# Designing a minibinder for a DUF7344 domain

How does a small helical protein grip a surface where positive charge, negative charge and exposed hydrocarbon lie side by side? Charged groups must find partners that repay the water they give up, while nonpolar groups need cover. Our site, on a DUF7344 domain-containing protein from Haloarcula sp. Atlit-7R, poses both problems.

Target sequence: MTNRSAFPELSDTEYHSLLSSKRRRATLVALADQEHPVDLTDLAVAVGAHETNTPASEVAVDDLVVLSLHHHHLPKMNDLGVLDYDPKTKRVR

Starting binder, 90 residues: PSKPEKLIKKLLKEYSKKLSKKEKKVFADLLEVINDSAEKYNASDKVIKEIVELAFVAVKEAMKDGEKFDEKDYKELMKRVRELLEKEQQ

Predicted complex (target, then binder):
Amino acid sequence: MTNRSAFPELSDTEYHSLLSSKRRRATLVALADQEHPVDLTDLAVAVGAHETNTPASEVAVDDLVVLSLHHHHLPKMNDLGVLDYDPKTKRVR
Amino acid sequence: PSKPEKLIKKLLKEYSKKLSKKEKKVFADLLEVINDSAEKYNASDKVIKEIVELAFVAVKEAMKDGEKFDEKDYKELMKRVRELLEKEQQ
Repeated sequence: MTNRSAFPELSDTEYHSLLSSKRRRATLVALADQEHPVDLTDLAVAVGAHETNTPASEVAVDDLVVLSLHHHHLPKMNDLGVLDYDPKTKRVR
Repeated sequence: PSKPEKLIKKLLKEYSKKLSKKEKKVFADLLEVINDSAEKYNASDKVIKEIVELAFVAVKEAMKDGEKFDEKDYKELMKRVRELLEKEQQ
């Protein structure tokens, strides 16, 4: 399987859309390393750590990371079917 | 890359010359969200330019005197972005 094989149910357009965002790419990496369910705040720290190449223990919660994940990126990724985000509990299952 | 993506990358580069490191990070994050919206609505270049300018102004005003870009700032900006995109669809 190719690098594309991780998302076999996505169209080519959906695949490009998913991966066009640096934030969404960092989110996928962070989720692979986390025990599920993952709380939004913990995910935001892990994403910030990945984006800055910094240990998570040294990363403060970045409000804009949290806001864009909660209001935009996680709902979009959920709609694409690559994760399950519950905006009420703010957890990725 | 899509047509909105190409234009937004160009505008990001141009506007970022007038932003601090912290402001540039916020602005770039916002433009990723805006790019998704512009693609969804098949927005014209004119509307994309208006939205990017709105985001630039929002960043400068919200982060004045070292303040953070907070949830209120985000929701206000995205409401205006949505209004512009929807107006073009009518």

Every structure and every conclusion about binding here comes from computational prediction, not measurement.

On the target, S20, S21, K22, R23 and R24 form a polar, basic stretch. Acidic D62 and D63 lead into a helix displaying L64, L67, H71, H72, H73 and K76. The binder meets these mainly with helices 2 and 4. Each step makes substitutions in the best binder so far, the incumbent, and is judged against it.

## Helix 2 and the basic stretch

Step 1 is D36E. Binder D36, on helix 2, forms a salt bridge with target R24, hydrogen-bonds to H72, and packs against H72 and K76. Once this variant is considered, binding is expected to decrease. No reliable pose emerges. Glutamate keeps the charge but adds a methylene, which probably carries the carboxylate past its partners.

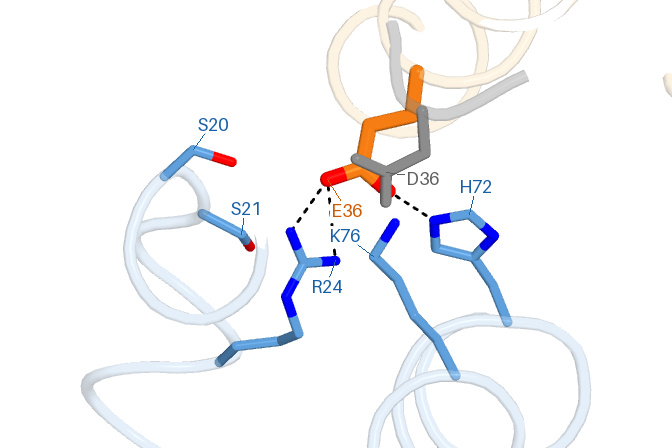
D36E near target R24, H72 and K76, with the old side chain gray, the new one orange and target residues blue. Dashes in these pictures mark polar contacts in a single prediction; the discussion ignores those that don't recur across predictions.

Step 2 combines E5R, D29F and E32K. E5, on helix 1, hydrogen-bonds to target H16. On helix 2, D29 pairs with target R23 and rests on L64, while E32 lies against target S21 and K22, hydrogen-bonding to the serine and to the lysine's backbone. In this variant, predicted recognition of the target is poorer. The complex has no dependable arrangement. Removing acids and adding bases plausibly suits a basic surface badly, though no single substitution can be blamed.

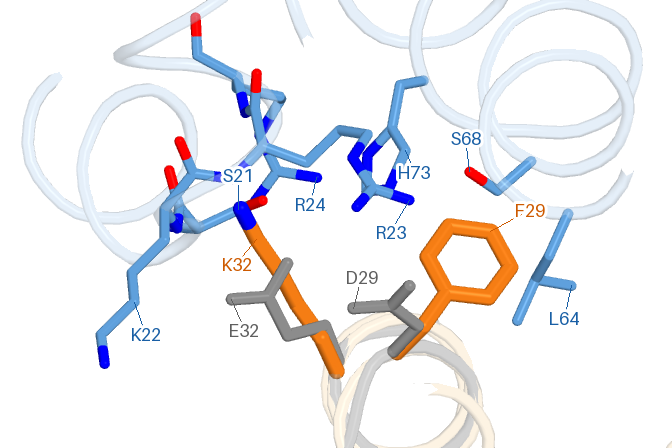
E32K and D29F overlaid on the earlier pose, near target S21, K22, R23 and L64.

Step 3 tries D29E, E32K and E71K, altering the same helix 2 acids along with E71, which packs from helix 4 against target L67. Swapping these in is predicted to leave a weaker binder. Again the placement is uncertain. Position 29 stays acidic, so suspicion falls on its extra length or on the charge reversals.

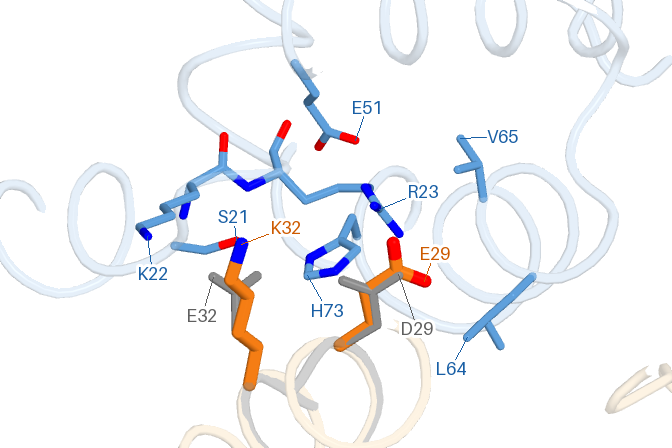
E32K and D29E overlaid on the earlier pose, near target S21, K22, R23 and L64.

Step 4 makes E5A, D36S and F69L. E5 and D36 hold the polar contacts already described, and F69, in a binder loop, grazes target L64. When these enter the incumbent, modelled binding is weakened. No convincing pose is found. Serine cannot replace the salt bridge to target R24, a likely cost, although its companions may contribute.

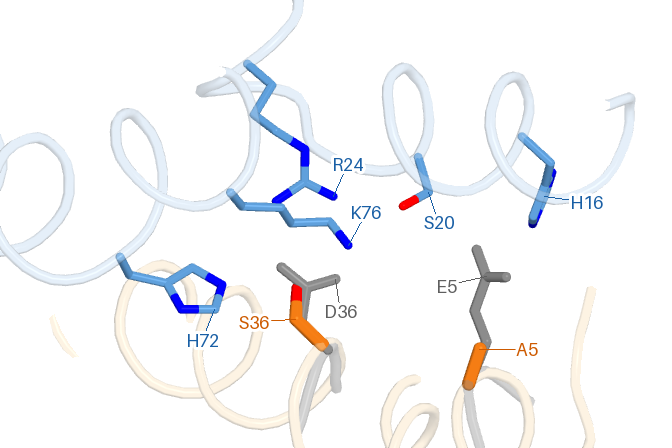
D36S and E5A overlaid on the earlier pose, near target H16, R24, H72 and K76.

Step 5 pairs V26T with E32D, both on helix 2. V26 rests on target L64, and E32 engages target S21 and K22. Compared with the incumbent, the pair is predicted to enhance affinity, and it is carried forward. T26 still covers target L64, now joined by binder L30. D32 keeps its hold on target S21 and trades K22 for a hydrogen bond to H73. The shorter acid may let the helix settle closer, but the substitutions are not tested separately.

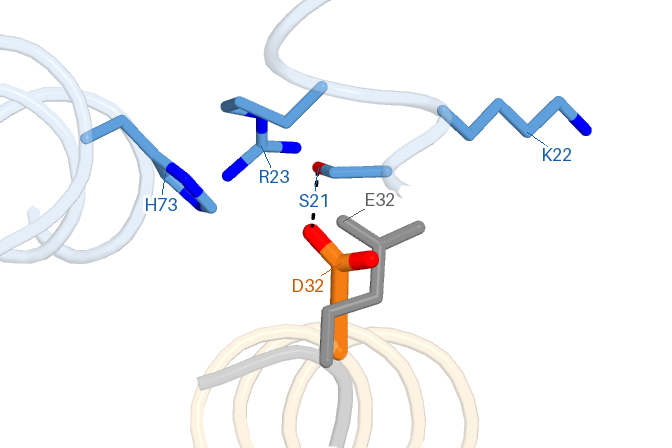
E32D near target S21, K22, R23 and H73.

## Around the target's histidines and serines

Step 6 is E71D. In the incumbent, E71 packs on target L67 and hydrogen-bonds to target H71. When it comes to this substitution, predicted binding gets worse. D71 keeps the same interactions, so the contacts offer no explanation. One possibility is that aspartate, a poorer helix former, supports helix 4 less well.

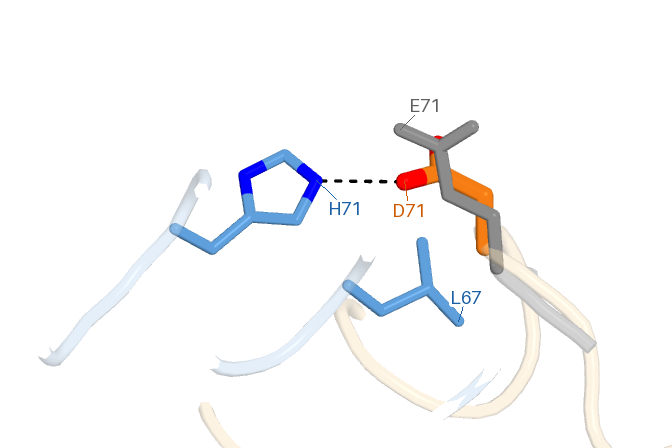
E71D near target L67 and H71.

Step 7 is N35K, at a helix 2 position with no persistent target contact. With this variant, binding is expected to decrease sharply. The binder has no trustworthy pose. Added positive charge near the target's basic stretch is a possible cause.

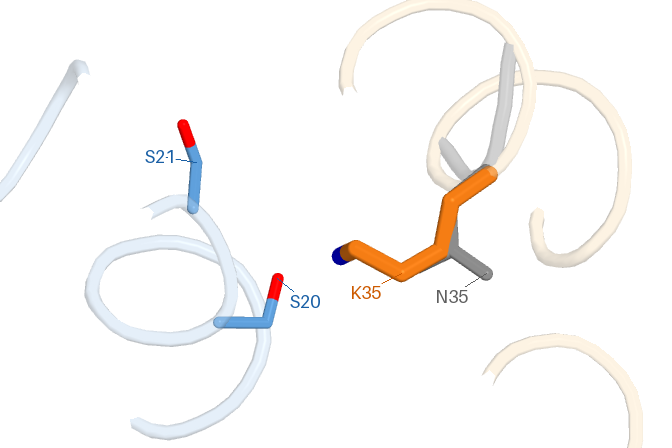
N35K overlaid on the earlier pose, near target S20 and S21.

Step 8 takes N35K together with S37D on helix 2 and E83K on helix 4. None of the old residues touches the target consistently. In this variant, predicted recognition is better, and all three substitutions enter the incumbent. K35 hydrogen-bonds to the backbone of target S20, D37 brushes target H72, and K83 makes no steady contact. Binder K68 loses a salt bridge to target D63. The lysine that fails alone is thus accommodated in company, perhaps because nearby D37 offsets its charge, though E83K could also matter.

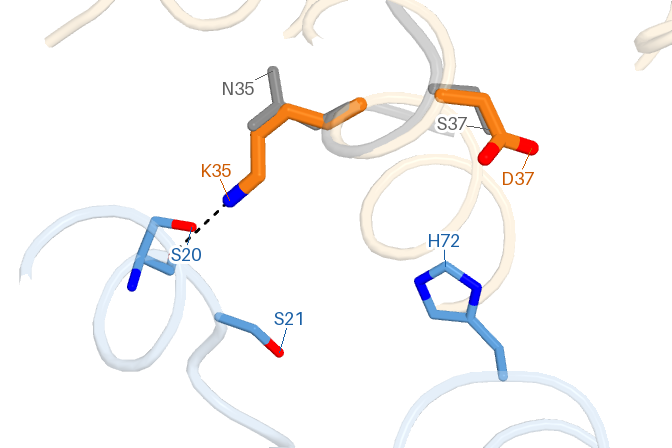
N35K and S37D near target S20, S21 and H72.

Step 9 combines D32S, D37S and Y74T. D32 hydrogen-bonds to target S21, D37 skims target H72, and Y74, on helix 4, lies against target L64 and H71. Swapping these in is predicted to leave a much weaker binder. No credible pose remains. Either the lost negative charge or the lost aromatic cover could be responsible.

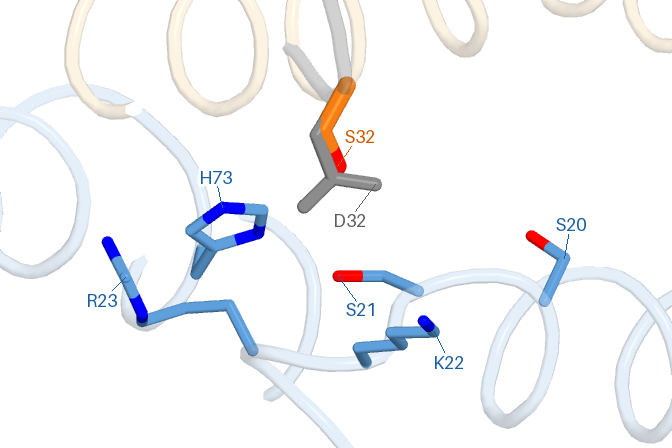
D32S overlaid on the earlier pose, near target S21, K22, R23 and H73.

Step 10 is D36H, replacing the aspartate that links target R24 and H72. When it is introduced, modelled binding is greatly weakened. The docking becomes unreliable. Histidine is bulkier and offers arginine no negative charge. Taken with the glutamate and serine variants, this suggests that the position needs both a carboxylate and a short reach.

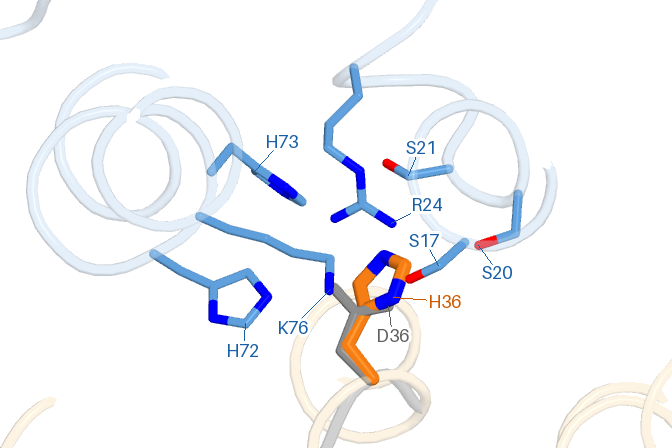
D36H overlaid on the earlier pose, near target R24, H72 and K76.

## Helix 4, the nearby loop and the leucine patch

Step 11 is D73A, on helix 4, where the aspartate has no steady target contact. Compared with the incumbent, it is predicted to enhance affinity greatly, and it is kept. A73 makes no lasting contact either, so any explanation is indirect. Alanine favors helices far more than aspartate does, and may steady the segment presenting binder E71 and Y74.

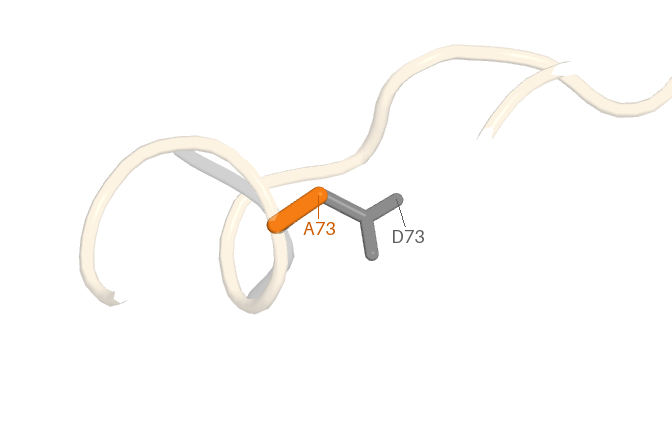
D73A, with no target residue close enough to draw.

Step 12 makes E5D, D37E and F69Y. The old residues only graze the target, at S20, H72 and L67 respectively. For this trio, predicted binding stays about where it was, so the incumbent stands. D5 has no steady contact, E37 still brushes target H72, and Y69 skims target D63 and L67. Binder K35 stops packing on target S20. These marginal positions seem to tolerate conservative changes.

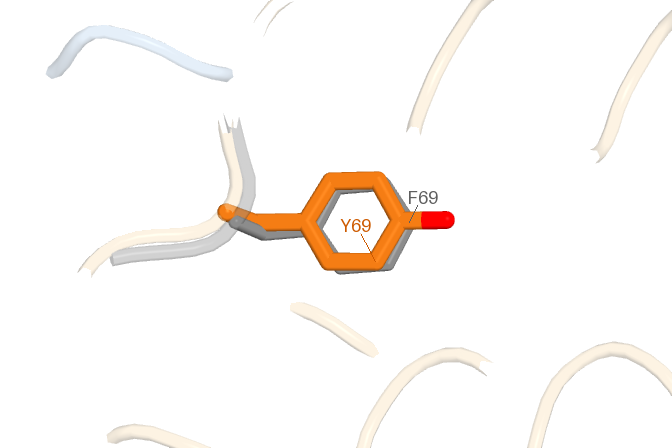
F69Y, with no target residue close enough to draw.

Step 13 tries D29W, K68R and E71I. D29 pairs with target R23 and rests on L64, loop residue K68 lightly meets target D63, and E71 engages target L67 and H71. With this variant, binding is expected to decrease steeply. The pose shifts. W29 packs on target L64 and R68 pairs with target D62, but I71 merely brushes the leucines. Binder K25 leaves target D62 and R23, and T26 leaves target L64. Extra hydrocarbon apparently cannot repay the lost polar pairings, and tryptophan's bulk may displace the helix.

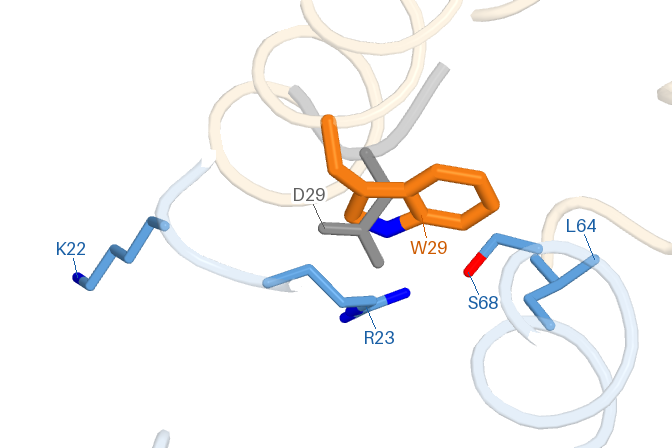
D29W near target K22, R23, L64 and S68.

Step 14 combines D37E, E71G and Y74F. D37 skims target H72, E71 holds target L67 and H71, and Y74 covers target L64 and H71. In this variant, predicted recognition is poorer. E37 and F74 preserve their predecessors' contacts, whereas G71 loses the hydrogen bond and scarcely reaches target L67. Binder K35 also stops packing on target S20. Glycine is the likeliest cause, since it removes a side chain and loosens helices, but it is not isolated.

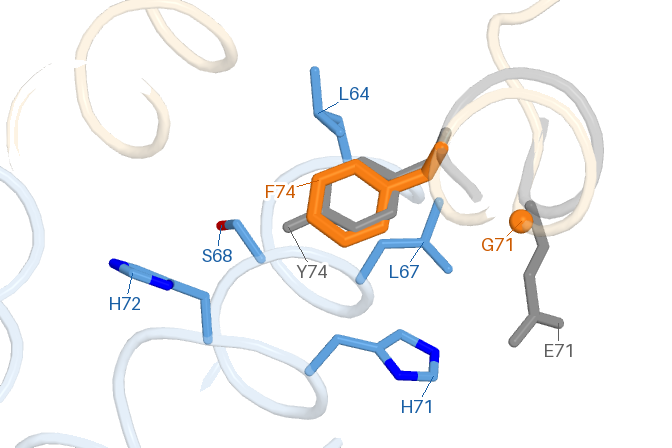
Y74F and E71G near target L64, L67, H71 and H72.

Step 15 pairs L30Y with K35L on helix 2. L30 packs on target L64, and K35 lies against target S20, bonding to its backbone. Swapping these in is predicted to leave a far weaker binder. Neither new residue keeps a steady contact, although binder Y74 gains target L67 and binder K75 gains target H71. Tyrosine may fit poorly where leucine meets leucine, while L35 cannot donate a side-chain hydrogen bond.

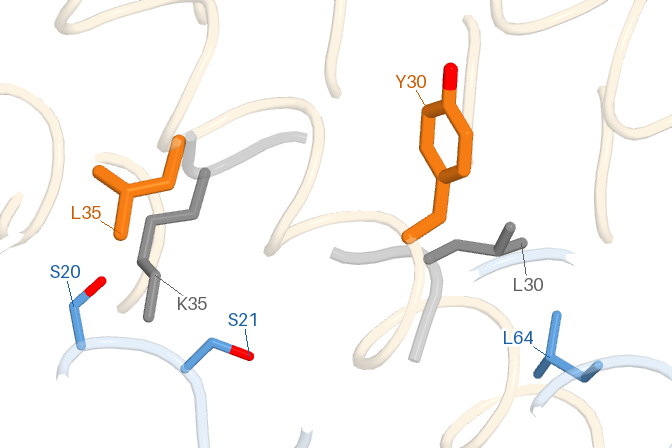
K35L and L30Y near target S20, S21 and L64.

Step 16 makes D36E, F69Y and Y74F. D36 bridges target R24 and H72, F69 grazes target L67, and Y74 covers target L64 and H71. When these are introduced, modelled binding is severely weakened. No secure pose is obtained. Each aromatic swap has appeared in a variant that kept its pose, while D36E alone loses it in step 1, so the longer acid is the main suspect.

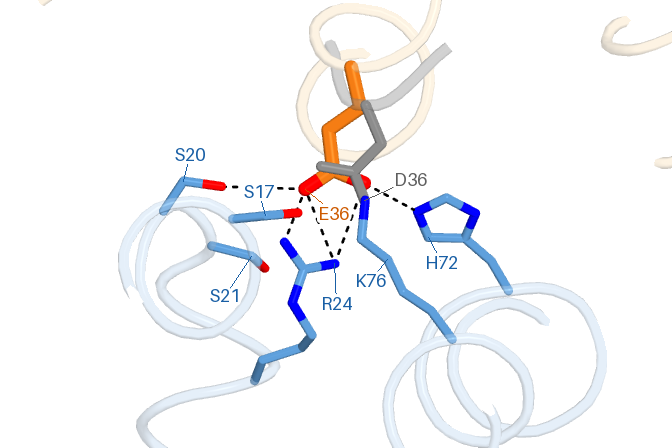
D36E near target R24, H72 and K76.

## Position 35 and the outer surface

Step 17 combines K35N, D45S and E53K. K35 contacts target S20, while D45 and E53, on helix 3, have no steady target partner. Compared with the incumbent, the set is predicted to roughly preserve affinity, and it is not adopted. None of the new residues holds a contact, which suggests that the lysine's bond to target S20 is dispensable here.

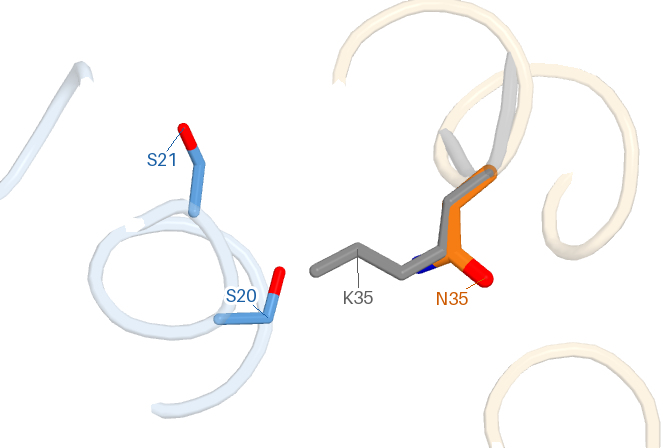
K35N near target S20 and S21.

Step 18 joins K35N, at the contact with target S20, to K6R on helix 1 and E67G in a loop, both positions without steady contacts. When it comes to these, predicted binding stays about level, and the incumbent remains. The replacements make no persistent contacts. With different companions, giving up K35 again appears to cost little.

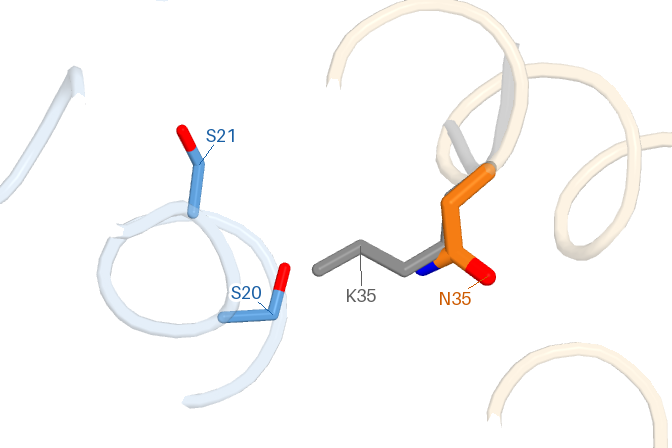
K35N beside target S20 and S21.

Step 19 pairs E53K on helix 3 with K83E on helix 4, where neither old residue engages the target steadily. With this variant, binding is expected to stay essentially level, leaving the incumbent in place. Neither new residue finds a partner, and binder K35 stops packing on target S20. The reversals cancel in net charge and probably lie too far from the interface to matter.

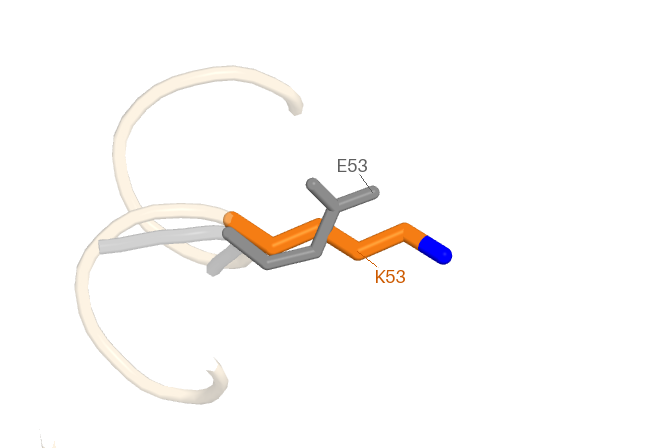
E53K, with no target residue close enough to draw.

## The interface as a whole

The best design is the incumbent from step 11, carrying V26T, E32D, N35K, S37D, D73A and E83K. It has a confidently modelled interface and is predicted to bind far better than the start.

Final binder: PSKPEKLIKKLLKEYSKKLSKKEKKTFADLLDVIKDDAEKYNASDKVIKEIVELAFVAVKEAMKDGEKFDEKAYKELMKRVRKLLEKEQQ

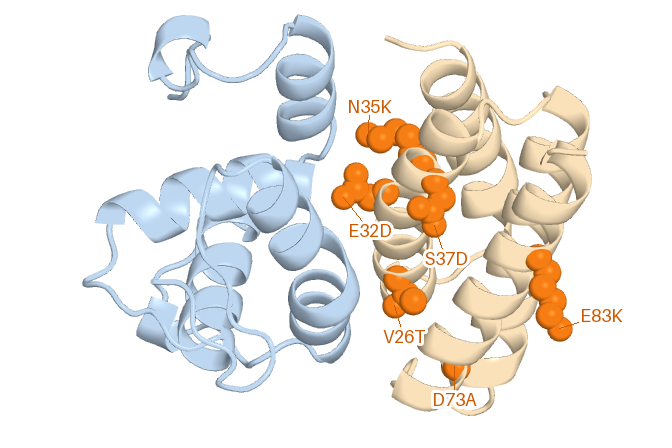
The final complex, with the target pale blue, the binder pale orange and side chains that differ from the start as orange spheres.

The predictions favor a row of short acids on binder helix 2: D29 for target R23, D32 for target S21, and D36 for target R24 and H72. The evidence is clearest at position 36, where even glutamate is disfavored. The other two are altered only alongside further substitutions.

Beside these acids, the modelled interface uses modest side chains, T26 and L30 on target L64 and V33 on target H72, with binder K25 pairing with target D62. On helix 4, the predictions favor glutamate at 71 for target L67 and H71, an aromatic ring at 74 over target L64 and H71, and alanine over aspartate at 73, despite its lack of contact.

Binder position 35 accepts lysine or asparagine in the improved background, and the outer positions tested appear permissive. The predictions argue against lengthening or neutralizing D36, shortening E71, placing large aromatics at 29 or 30, and adding uncompensated positive charge opposite the target's basic stretch.